# Shaping an antibody against a helical patch of arsenate reductase

The surface covered by this antibody Fv was a patch of helices and connecting loops on arsenate reductase from Pseudomonadota, where nonpolar side chains lay among acidic and polar ones. All structures and verdicts on binding here came from computation, with no experiment behind them.

Target sequence: MLKIYGIRNCDTLKKTLAWFKAHDTEVEFIDYKKQPPDHALASTFVSALGWEQVINKRGTTWRKLDDAIKASINEQSAIQLMLEQPSIIKRPIIQQDDNFWVGYDESLFQSLI

Starting design: VH: EVQLVQSGAEVKKPGSSVKVSCKASGGSISKHAISWVRQAPGQGLEWMGGIIPIDGDTNYAQKFQGRVTITADESTSTAYMELSSLRSEDTAVYYCARGQDKSLGIYIWGQGTLVTVSS VL: NFMLTQPHSVSESPGKTVTISCTRSSGSIFIYGAYWYQQRPGSAPTTVIYRNNERPSGVPDRFSGSIDSSSNSASLTISGLKTEDEADYYCQSLDFSKSAQVFGGGTKLTVL

This is the structural model for those sequences.
Amino acid sequence: MLKIYGIRNCDTLKKTLAWFKAHDTEVEFIDYKKQPPDHALASTFVSALGWEQVINKRGTTWRKLDDAIKASINEQSAIQLMLEQPSIIKRPIIQQDDNFWVGYDESLFQSLI
Amino acid sequence: EVQLVQSGAEVKKPGSSVKVSCKASGGSISKHAISWVRQAPGQGLEWMGGIIPIDGDTNYAQKFQGRVTITADESTSTAYMELSSLRSEDTAVYYCARGQDKSLGIYIWGQGTLVTVSS
Amino acid sequence: NFMLTQPHSVSESPGKTVTISCTRSSGSIFIYGAYWYQQRPGSAPTTVIYRNNERPSGVPDRFSGSIDSSSNSASLTISGLKTEDEADYYCQSLDFSKSAQVFGGGTKLTVL
């Protein structure tokens, strides 16, 4: 069963869940707000995708950060930031078995079903 | 070297407003965070708010929201803090402070401006 | 929101070393960093440690700063204490929100 990570109120996530529903594919949705990632999961995202791919620099959570934090961000501080501010994590994140992908991509989704 | 020079001490009545100026000499304030910090007699430091002039990014501590206005005039390298509806507990030394960049960490402090609110 | 806890006072003799702690109640001090300000009696504060361990120009190298992630604390260490070091010392750590900046309560350093 595919796991879809994100925030329910995010338009891109809603579109992702609707796509799989329209293609008769049952998915497990994991809401960052209700089930914030622990260190193990955040570390897994970073190992699989790289922290630059996981951090959402286009949202308000990133824009609110002090410039000193942005300028010094690295793998360790990115993981800690994901734990403390889960809304900084890109959505959707798609997991099938031990494989991970980021973003809305219908070609990818088709290949997973 | 950059120095922050503040306007002189003021004595105010309750209910009035005060506007403190902070002029940077030897440098620009446009790309720097400017903070206002106050210290009541015998007390610690309290952050009031700040501005990053080039971004138009003004931030206020919740305690002062609605009473404080922070502005900057980039052409004169001067920041301003205006505090309204003054009370006796607003008696304090008011400091302006500048970051080394847009970060709110403080690098340079002004000399302070004593504001006394007499009841 | 968070708190920064400092000891109320510390004292030590000239020539000795003192350490002043600053413990952050929530959020990683590793992410948000620490800044240290010295305020001599009757004077404005001055920055002695910028962003964890950096000394501004003119600050003696006997002042040093460090972070301990396991205790979620920062430390200001002053070696070779001089009587001129007698002052109040405040820490600051950044908040995630630009609108919620916090100082510690301050530590009075007495040099005997």
């Amino acid at each position: 069963m595919l796991k879809i990570y994100g925030i329910r109120n995010c338009d891109t996530l809603k579109k992702t869940l609707a796509w799989f529903k329209a293609h008769d594919t049952e998915v497990e949705f994991i809401d960052y707000k209700k089930q914030p990632p622990d260190h193990a999961l955040a570390s897994t995202f970073v190992s699989a995708l790289g922290w630059e791919q996981v951090i959402n620099k286009r949202g308000t959570t990133w824009r609110k950060l002090d410039d000193a934090i942005k300028a010094s961000i690295n793998e360790q501080s990115a993981i800690q930031l994901m734990l403390e501010q889960p809304s900084i994590i890109k959505r959707p994140i798609i997991q099938q078995d031990d494989n991970f992908w980021v973003g809305y991509d219908e070609s990818l989704f088709q290949s997973l079903i | 070297e950059v120095q922050l020079v503040q306007s002189g001490a003021e004595v105010k009545k309750p209910g009035s407003s005060v506007k403190v100026s902070c002029k940077a000499s030897g440098g620009s304030i446009s790309k720097h965070a400017i903070s206002w910090v106050r210290q009541a007699p015998g007390q610690g430091l309290e952050w009031m708010g700040g501005i990053i002039p080039i971004d138009g990014d003004t931030n206020y501590a919740q305690k002062f929201q609605g009473r404080v206005t922070i502005t900057a005039d980039e052409s004169t390298s001067t920041a301003y803090m205006e505090l309204s509806s003054l009370r006796s507990e607003d008696t304090a030394v008011y400091y302006c402070a500048r970051g080394q960049d847009k970060s709110l960490g403080i690098y340079i402090w002004g000399q302070g401006t004593l504001v006394t609110v007499s009841s | 929101n968070f708190m920064l806890t400092q000891p109320h006072s510390v004292s030590e003799s000239p020539g000795k070393t003192v350490t002043i702690s600053c413990t952050r109640s929530s959020g990683s001090i590793f992410i948000y960093g620490a800044y240290w300000y010295q305020q001599r009696p009757g004077s404005a504060p001055t920055t002695v440690i910028y962003r964890n361990n950096e000394r501004p120009s003119g600050v003696p190298d006997r002042f040093s700063g460090s972070i301990d992630s396991s205790s979620n604390s920062a430390s200001l260490t002053i070696s070779g204490l001089k009587t001129e070091d007698e002052a109040d010392y405040y820490c600051q750590s950044l908040d995630f929100s630009k609108s919620a900046q916090v100082f510690g309560g301050g530590t009075k350093l007495t040099v005997l």

Binder residues carry H: for the heavy chain or L: for the light chain, each numbered sequentially, and target residues have no prefix. At the start, CDR-H3 met D66, D67 and A68, and CDR-L2 also touched A68. CDR-L1 covered I69 and the helix from Q76 to E84, while CDR-L3 reached T61, K64, L65, D66 and Q85. Each candidate was built on, and compared with, the best design so far, called the working design.

## Around D66 and A68

The model suggested that H:L104Y left affinity lower than before. The CDR-H3 leucine had made a backbone hydrogen bond to D66, but the candidate could not be placed reliably, so its contacts offered no explanation.

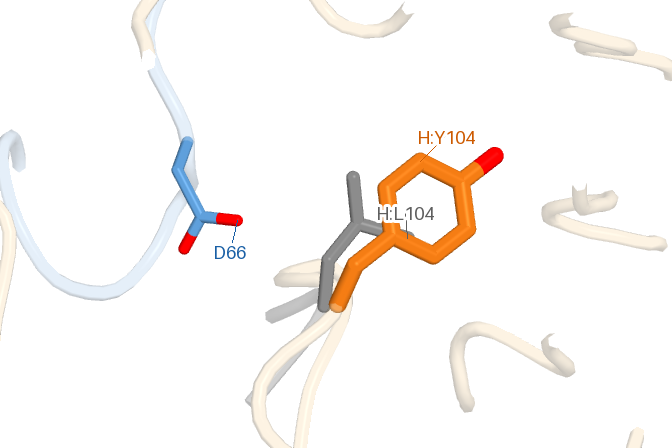
H:L104Y near D66, overlaid on the earlier pose, with the old side chain gray, the new one orange and target residues blue. Here and below, any dashes link polar atoms that lie close in one sampled model; only those that persist from model to model count as bonds in the text.

With L:G27N and L:L94H, the binder's predicted hold loosened. The CDR-L1 glycine had grazed E84, and the CDR-L3 leucine had rested against D66. No dependable pose emerged with these more polar replacements, and neither could be blamed alone.

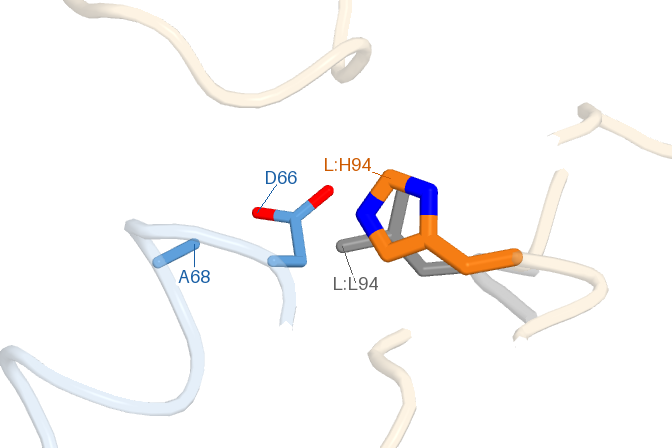
L:L94H beside D66 and A68.

For L:R51W with L:D95E, the computed effect on binding was strongly favorable. In CDR-L2, arginine had packed only against A68, whereas tryptophan covered A68, I69 and S72 and hydrogen-bonded to S72. Its broad ring and NH group plausibly suited this partly nonpolar spot. L:E95 in CDR-L3 just brushed I69, where aspartate had made no lasting contact. Both swaps entered the working design.

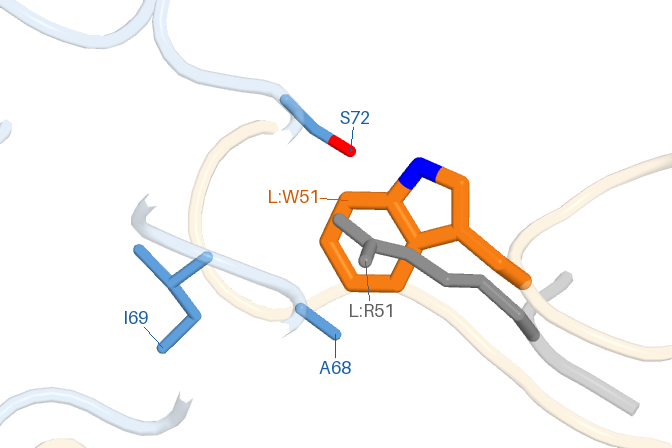
L:R51W with A68, I69 and S72.

## CDR-H3 and CDR-L3

The modeled complex suggested that H:S103L greatly loosened binding. Serine had hydrogen-bonded to D66, while leucine lay against N9, C10, D11 and K14 in a different pose. A small hydroxyl probably suited the carboxylate of D66 better than a hydrocarbon could.

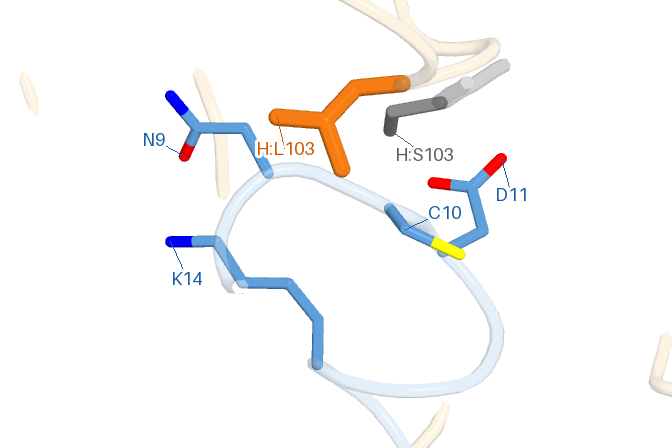
H:S103L with N9, C10, D11 and K14, the old binder overlaid on the new pose.

L:F96H left predicted affinity far lower than before. Phenylalanine had nestled among T61, L65, L81 and Q85, and the histidine candidate had no trustworthy placement. A more polar ring may have been a poor partner for the two target leucines.

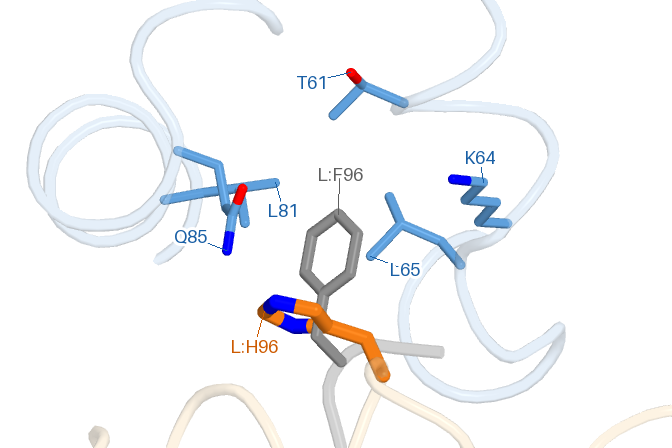
L:F96H overlaid on the earlier pose, among T61, K64, L65, L81 and Q85.

With H:K102S, the modeled grip weakened. Lysine had lain against D67 and made a backbone hydrogen bond to it. The serine candidate sat differently, hydrogen-bonding to the N9 backbone and to R91 while touching C10. A long, positive side chain beside acidic D67 may have helped to orient the binder.

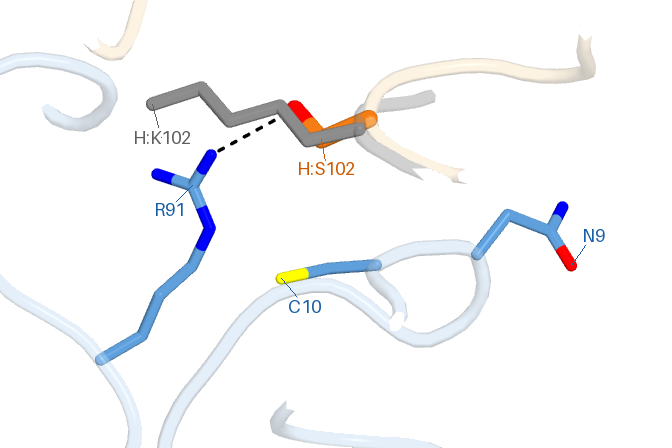
H:K102S with N9, C10 and R91, the old binder overlaid on the new pose.

## CDR-L1, CDR-L2 and the facing helices

The predicted effect of L:F30G with L:W51R was unfavorable. Glycine gave up phenylalanine's packing against Q76 and S77, and arginine only skimmed A68, losing tryptophan's contacts with I69 and S72. Both swaps removed packing, so either could have been responsible.

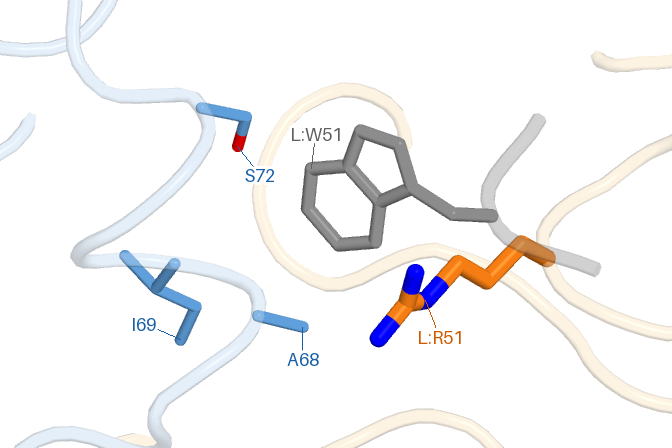
L:W51R beside A68, I69 and S72.

In the modeled complex, L:F30L tightened binding relative to the working design, and it was kept. Leucine met Q76 and Q80, where phenylalanine had met Q76 and S77. Elsewhere, L:F96 regained an earlier contact with K64, and L:K98 lost hydrogen bonds to the target backbone but no longer sat near the like-charged K70. The gain may have reflected local fit, reduced repulsion or both.

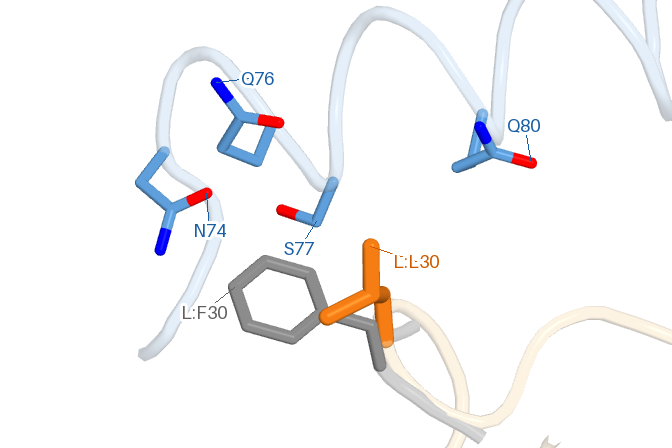
L:F30L with N74, Q76, S77 and Q80.

The model indicated that L:Y32I with L:Y35K left affinity much lower. L:Y32 had packed against I69 and hydrogen-bonded to E84, while L:Y35 had scarcely reached A68. Isoleucine lacks a hydroxyl to offer E84, which could have mattered, but the paired swaps and an uncertain pose left the cause open.

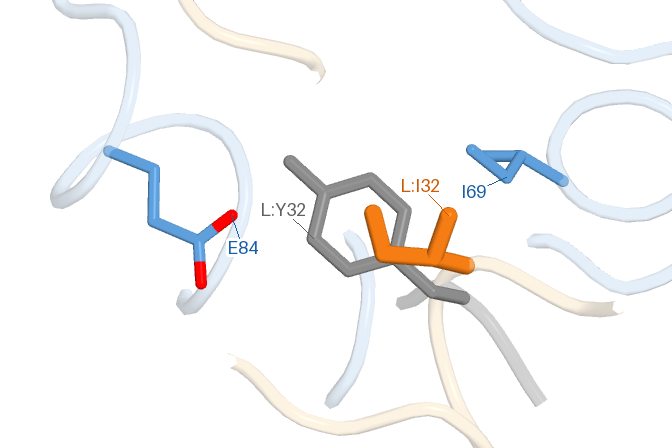
L:Y32I beside I69 and E84.

With L:L30I and L:I31W, the predicted hold loosened sharply. L:L30 had touched Q76 and Q80, and L:I31 had sat among I69, Q80, L81 and E84. No reliable pose was found. Tryptophan may have been too bulky for such close surroundings, though its effect was not isolated.

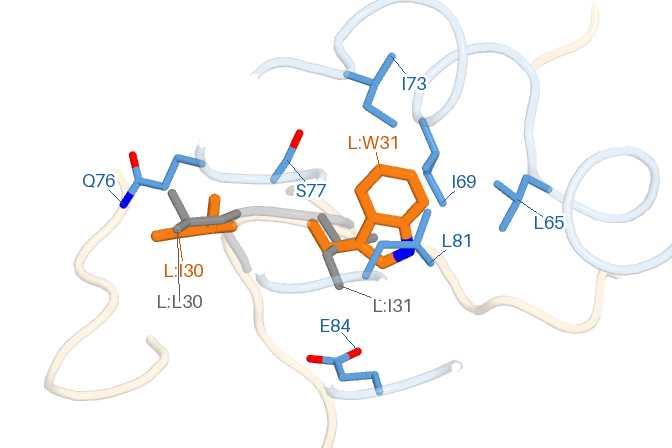
L:I31W and L:L30I with L65, I69, I73, Q76, S77, L81 and E84.

## The loop residues L65, D66 and Q85 and their neighbors

Pairing L:W51R with L:F96L had an unfavorable computed effect on binding. Arginine packed against A68 and hydrogen-bonded to its backbone, but lacked tryptophan's contacts with I69 and S72. Leucine kept Q85 while losing phenylalanine's contacts with T61, K64 and L65. This candidate alone could not show which loss mattered.

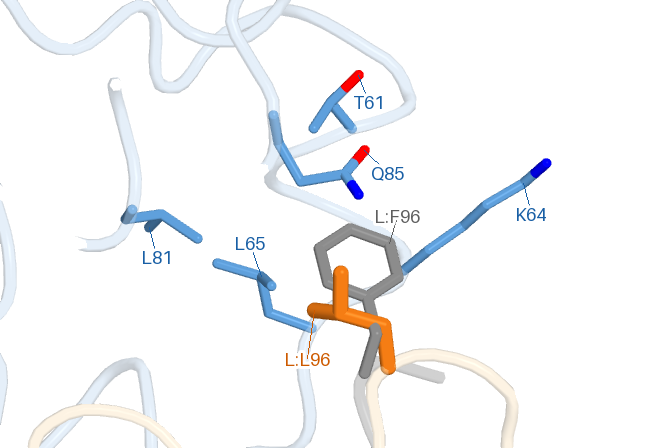
L:F96L among T61, K64, L65, L81 and Q85.

The modeled complex suggested that H:L104Y with L:A34V tightened binding, and both were carried forward. Tyrosine kept leucine's backbone hydrogen bond to D66, and neither alanine nor valine in CDR-L1 steadily touched the target, so the contacts did not explain the gain. H:L104Y alone had fared worse earlier, which suggested that either the valine or the intervening swaps made the difference.

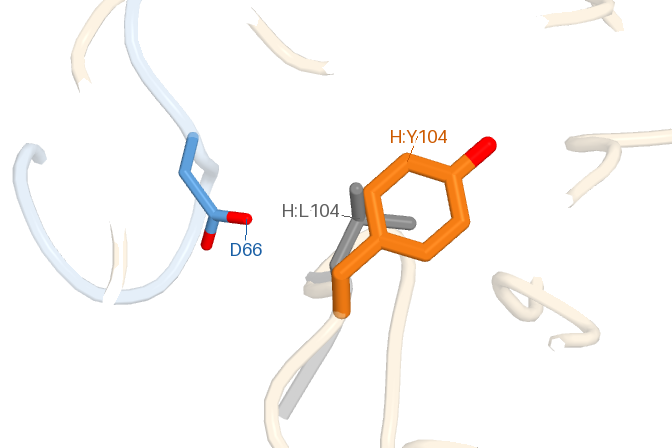
H:L104Y beside D66.

According to the model, L:L94I lowered affinity. Leucine had reached both D66 and I69, but isoleucine touched only D66. The two are the same size, so branching closer to the backbone probably cost the nonpolar contact.

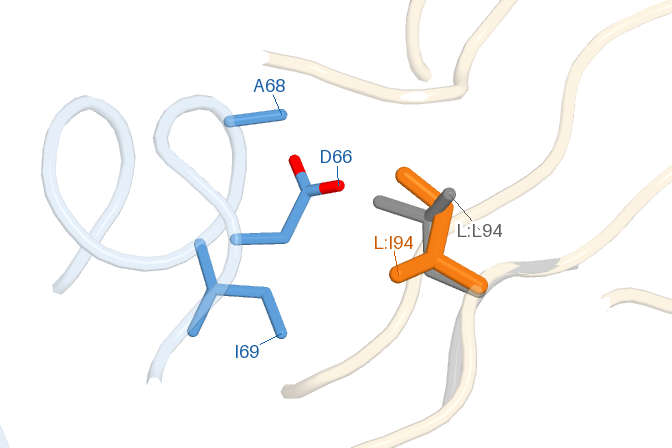
L:L94I with D66, A68 and I69.

With L:F96L alone, the predicted hold was essentially unchanged, and the working design kept phenylalanine. Leucine again retained Q85 while giving up T61, K64 and L65, so nonpolar character seemed to matter more here than extensive contact. This also pointed to L:W51R as the likelier liability when the two had been paired.

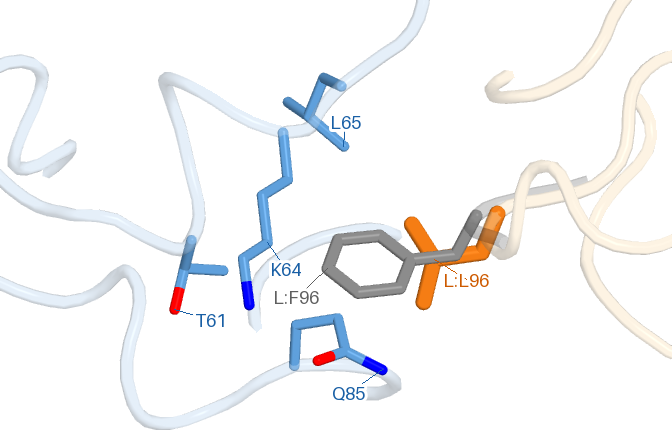
L:F96L with T61, K64, L65 and Q85.

The expected effect of L:L94F on binding was unfavorable. The ring added A68 to leucine's contacts with D66 and I69, and L:K98 gained contacts too. However, L:I31 lost its packing against I69, as did H:K102 against D67. The larger side chain may have made room for itself at their expense.

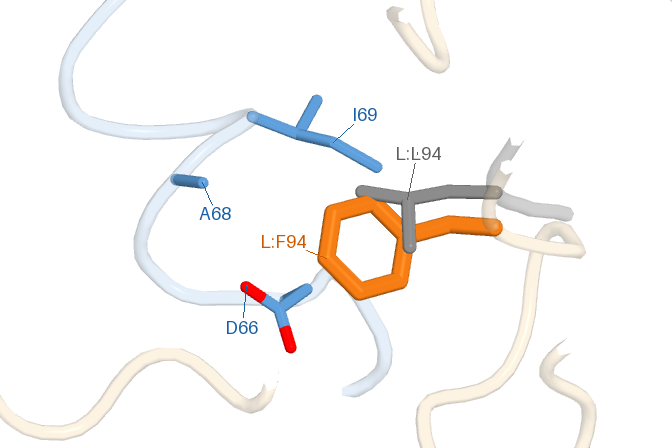
L:L94F with D66, A68 and I69.

## The flanks of the patch

In the modeled complex, L:L30T with L:W51M loosened binding greatly. Threonine packed against Q76 and S77, which leucine by then only brushed. Methionine made glancing contact with A68 and S72, without tryptophan's packing or hydrogen bond. Losing the ring was the more plausible cause, although the swaps were not separated.

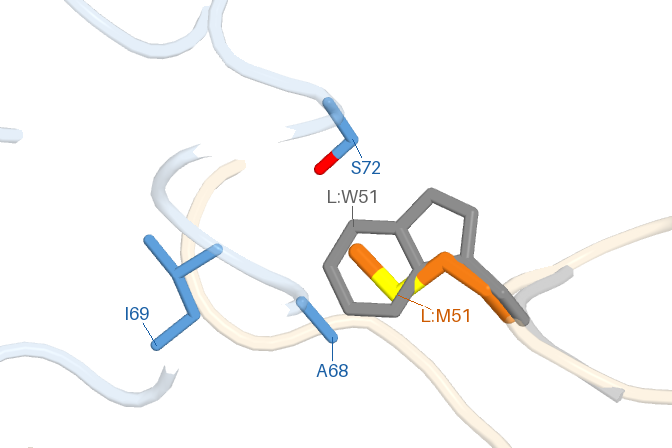
L:W51M beside A68, I69 and S72.

The model suggested that H:D101R with L:F96E left affinity far lower. In CDR-H3, aspartate and arginine alike only grazed D67. Glutamate traded phenylalanine's packing against T61, K64, L65 and Q85 for a faint touch on Q85, and L:Y32 lost its hydrogen bond to E84. A charge in this partly nonpolar site was probably costly, but the arginine could have contributed.

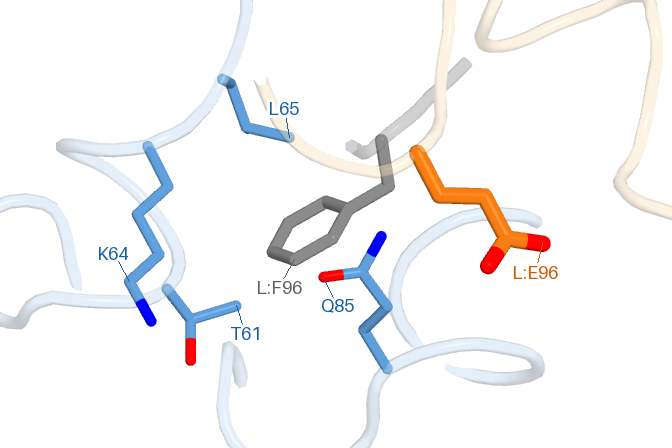
L:F96E among T61, K64, L65 and Q85.

## The whole interface

The best design carried H:L104Y, L:F30L, L:A34V, L:R51W and L:D95E. It was predicted to bind far better than the start, with a confidently modeled interface.

Final design: VH: EVQLVQSGAEVKKPGSSVKVSCKASGGSISKHAISWVRQAPGQGLEWMGGIIPIDGDTNYAQKFQGRVTITADESTSTAYMELSSLRSEDTAVYYCARGQDKSYGIYIWGQGTLVTVSS VL: NFMLTQPHSVSESPGKTVTISCTRSSGSILIYGVYWYQQRPGSAPTTVIYWNNERPSGVPDRFSGSIDSSSNSASLTISGLKTEDEADYYCQSLEFSKSAQVFGGGTKLTVL

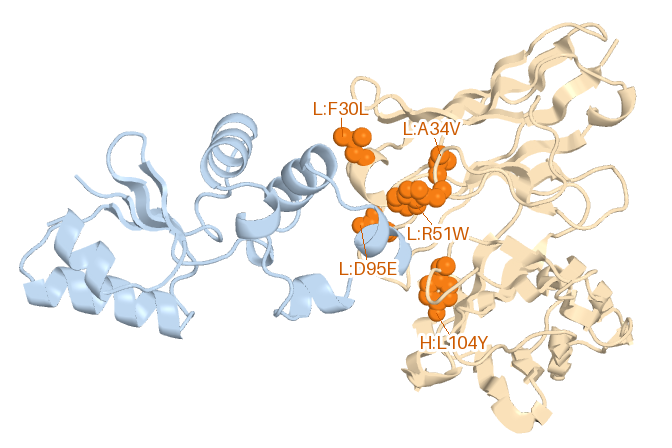
The final complex, with the target pale blue, the binder pale orange and side chains that differ from the start as orange spheres.

The predictions favored surrounding I69 with nonpolar and aromatic side chains: L:I31, L:Y32, L:W51 and L:L94. Tryptophan at L:51 combined packing with a hydrogen bond to S72, much as tyrosine at L:32 did with E84. Leucine suited L:94 better than isoleucine or phenylalanine, and suited L:30 better than phenylalanine. At L:96, either phenylalanine or leucine served.

Along the acidic D66 and D67, the predictions favored lysine at H:102 and a small hydrogen-bonding serine at H:103, with H:104 contributing a backbone hydrogen bond. They argued against shortening H:K102, making H:103 bulky and nonpolar, or putting a polar side chain at L:96. On the weaker evidence of paired swaps, they also disfavored charge at L:96, extra bulk at L:31 and the loss of either aromatic ring at L:32 or L:51.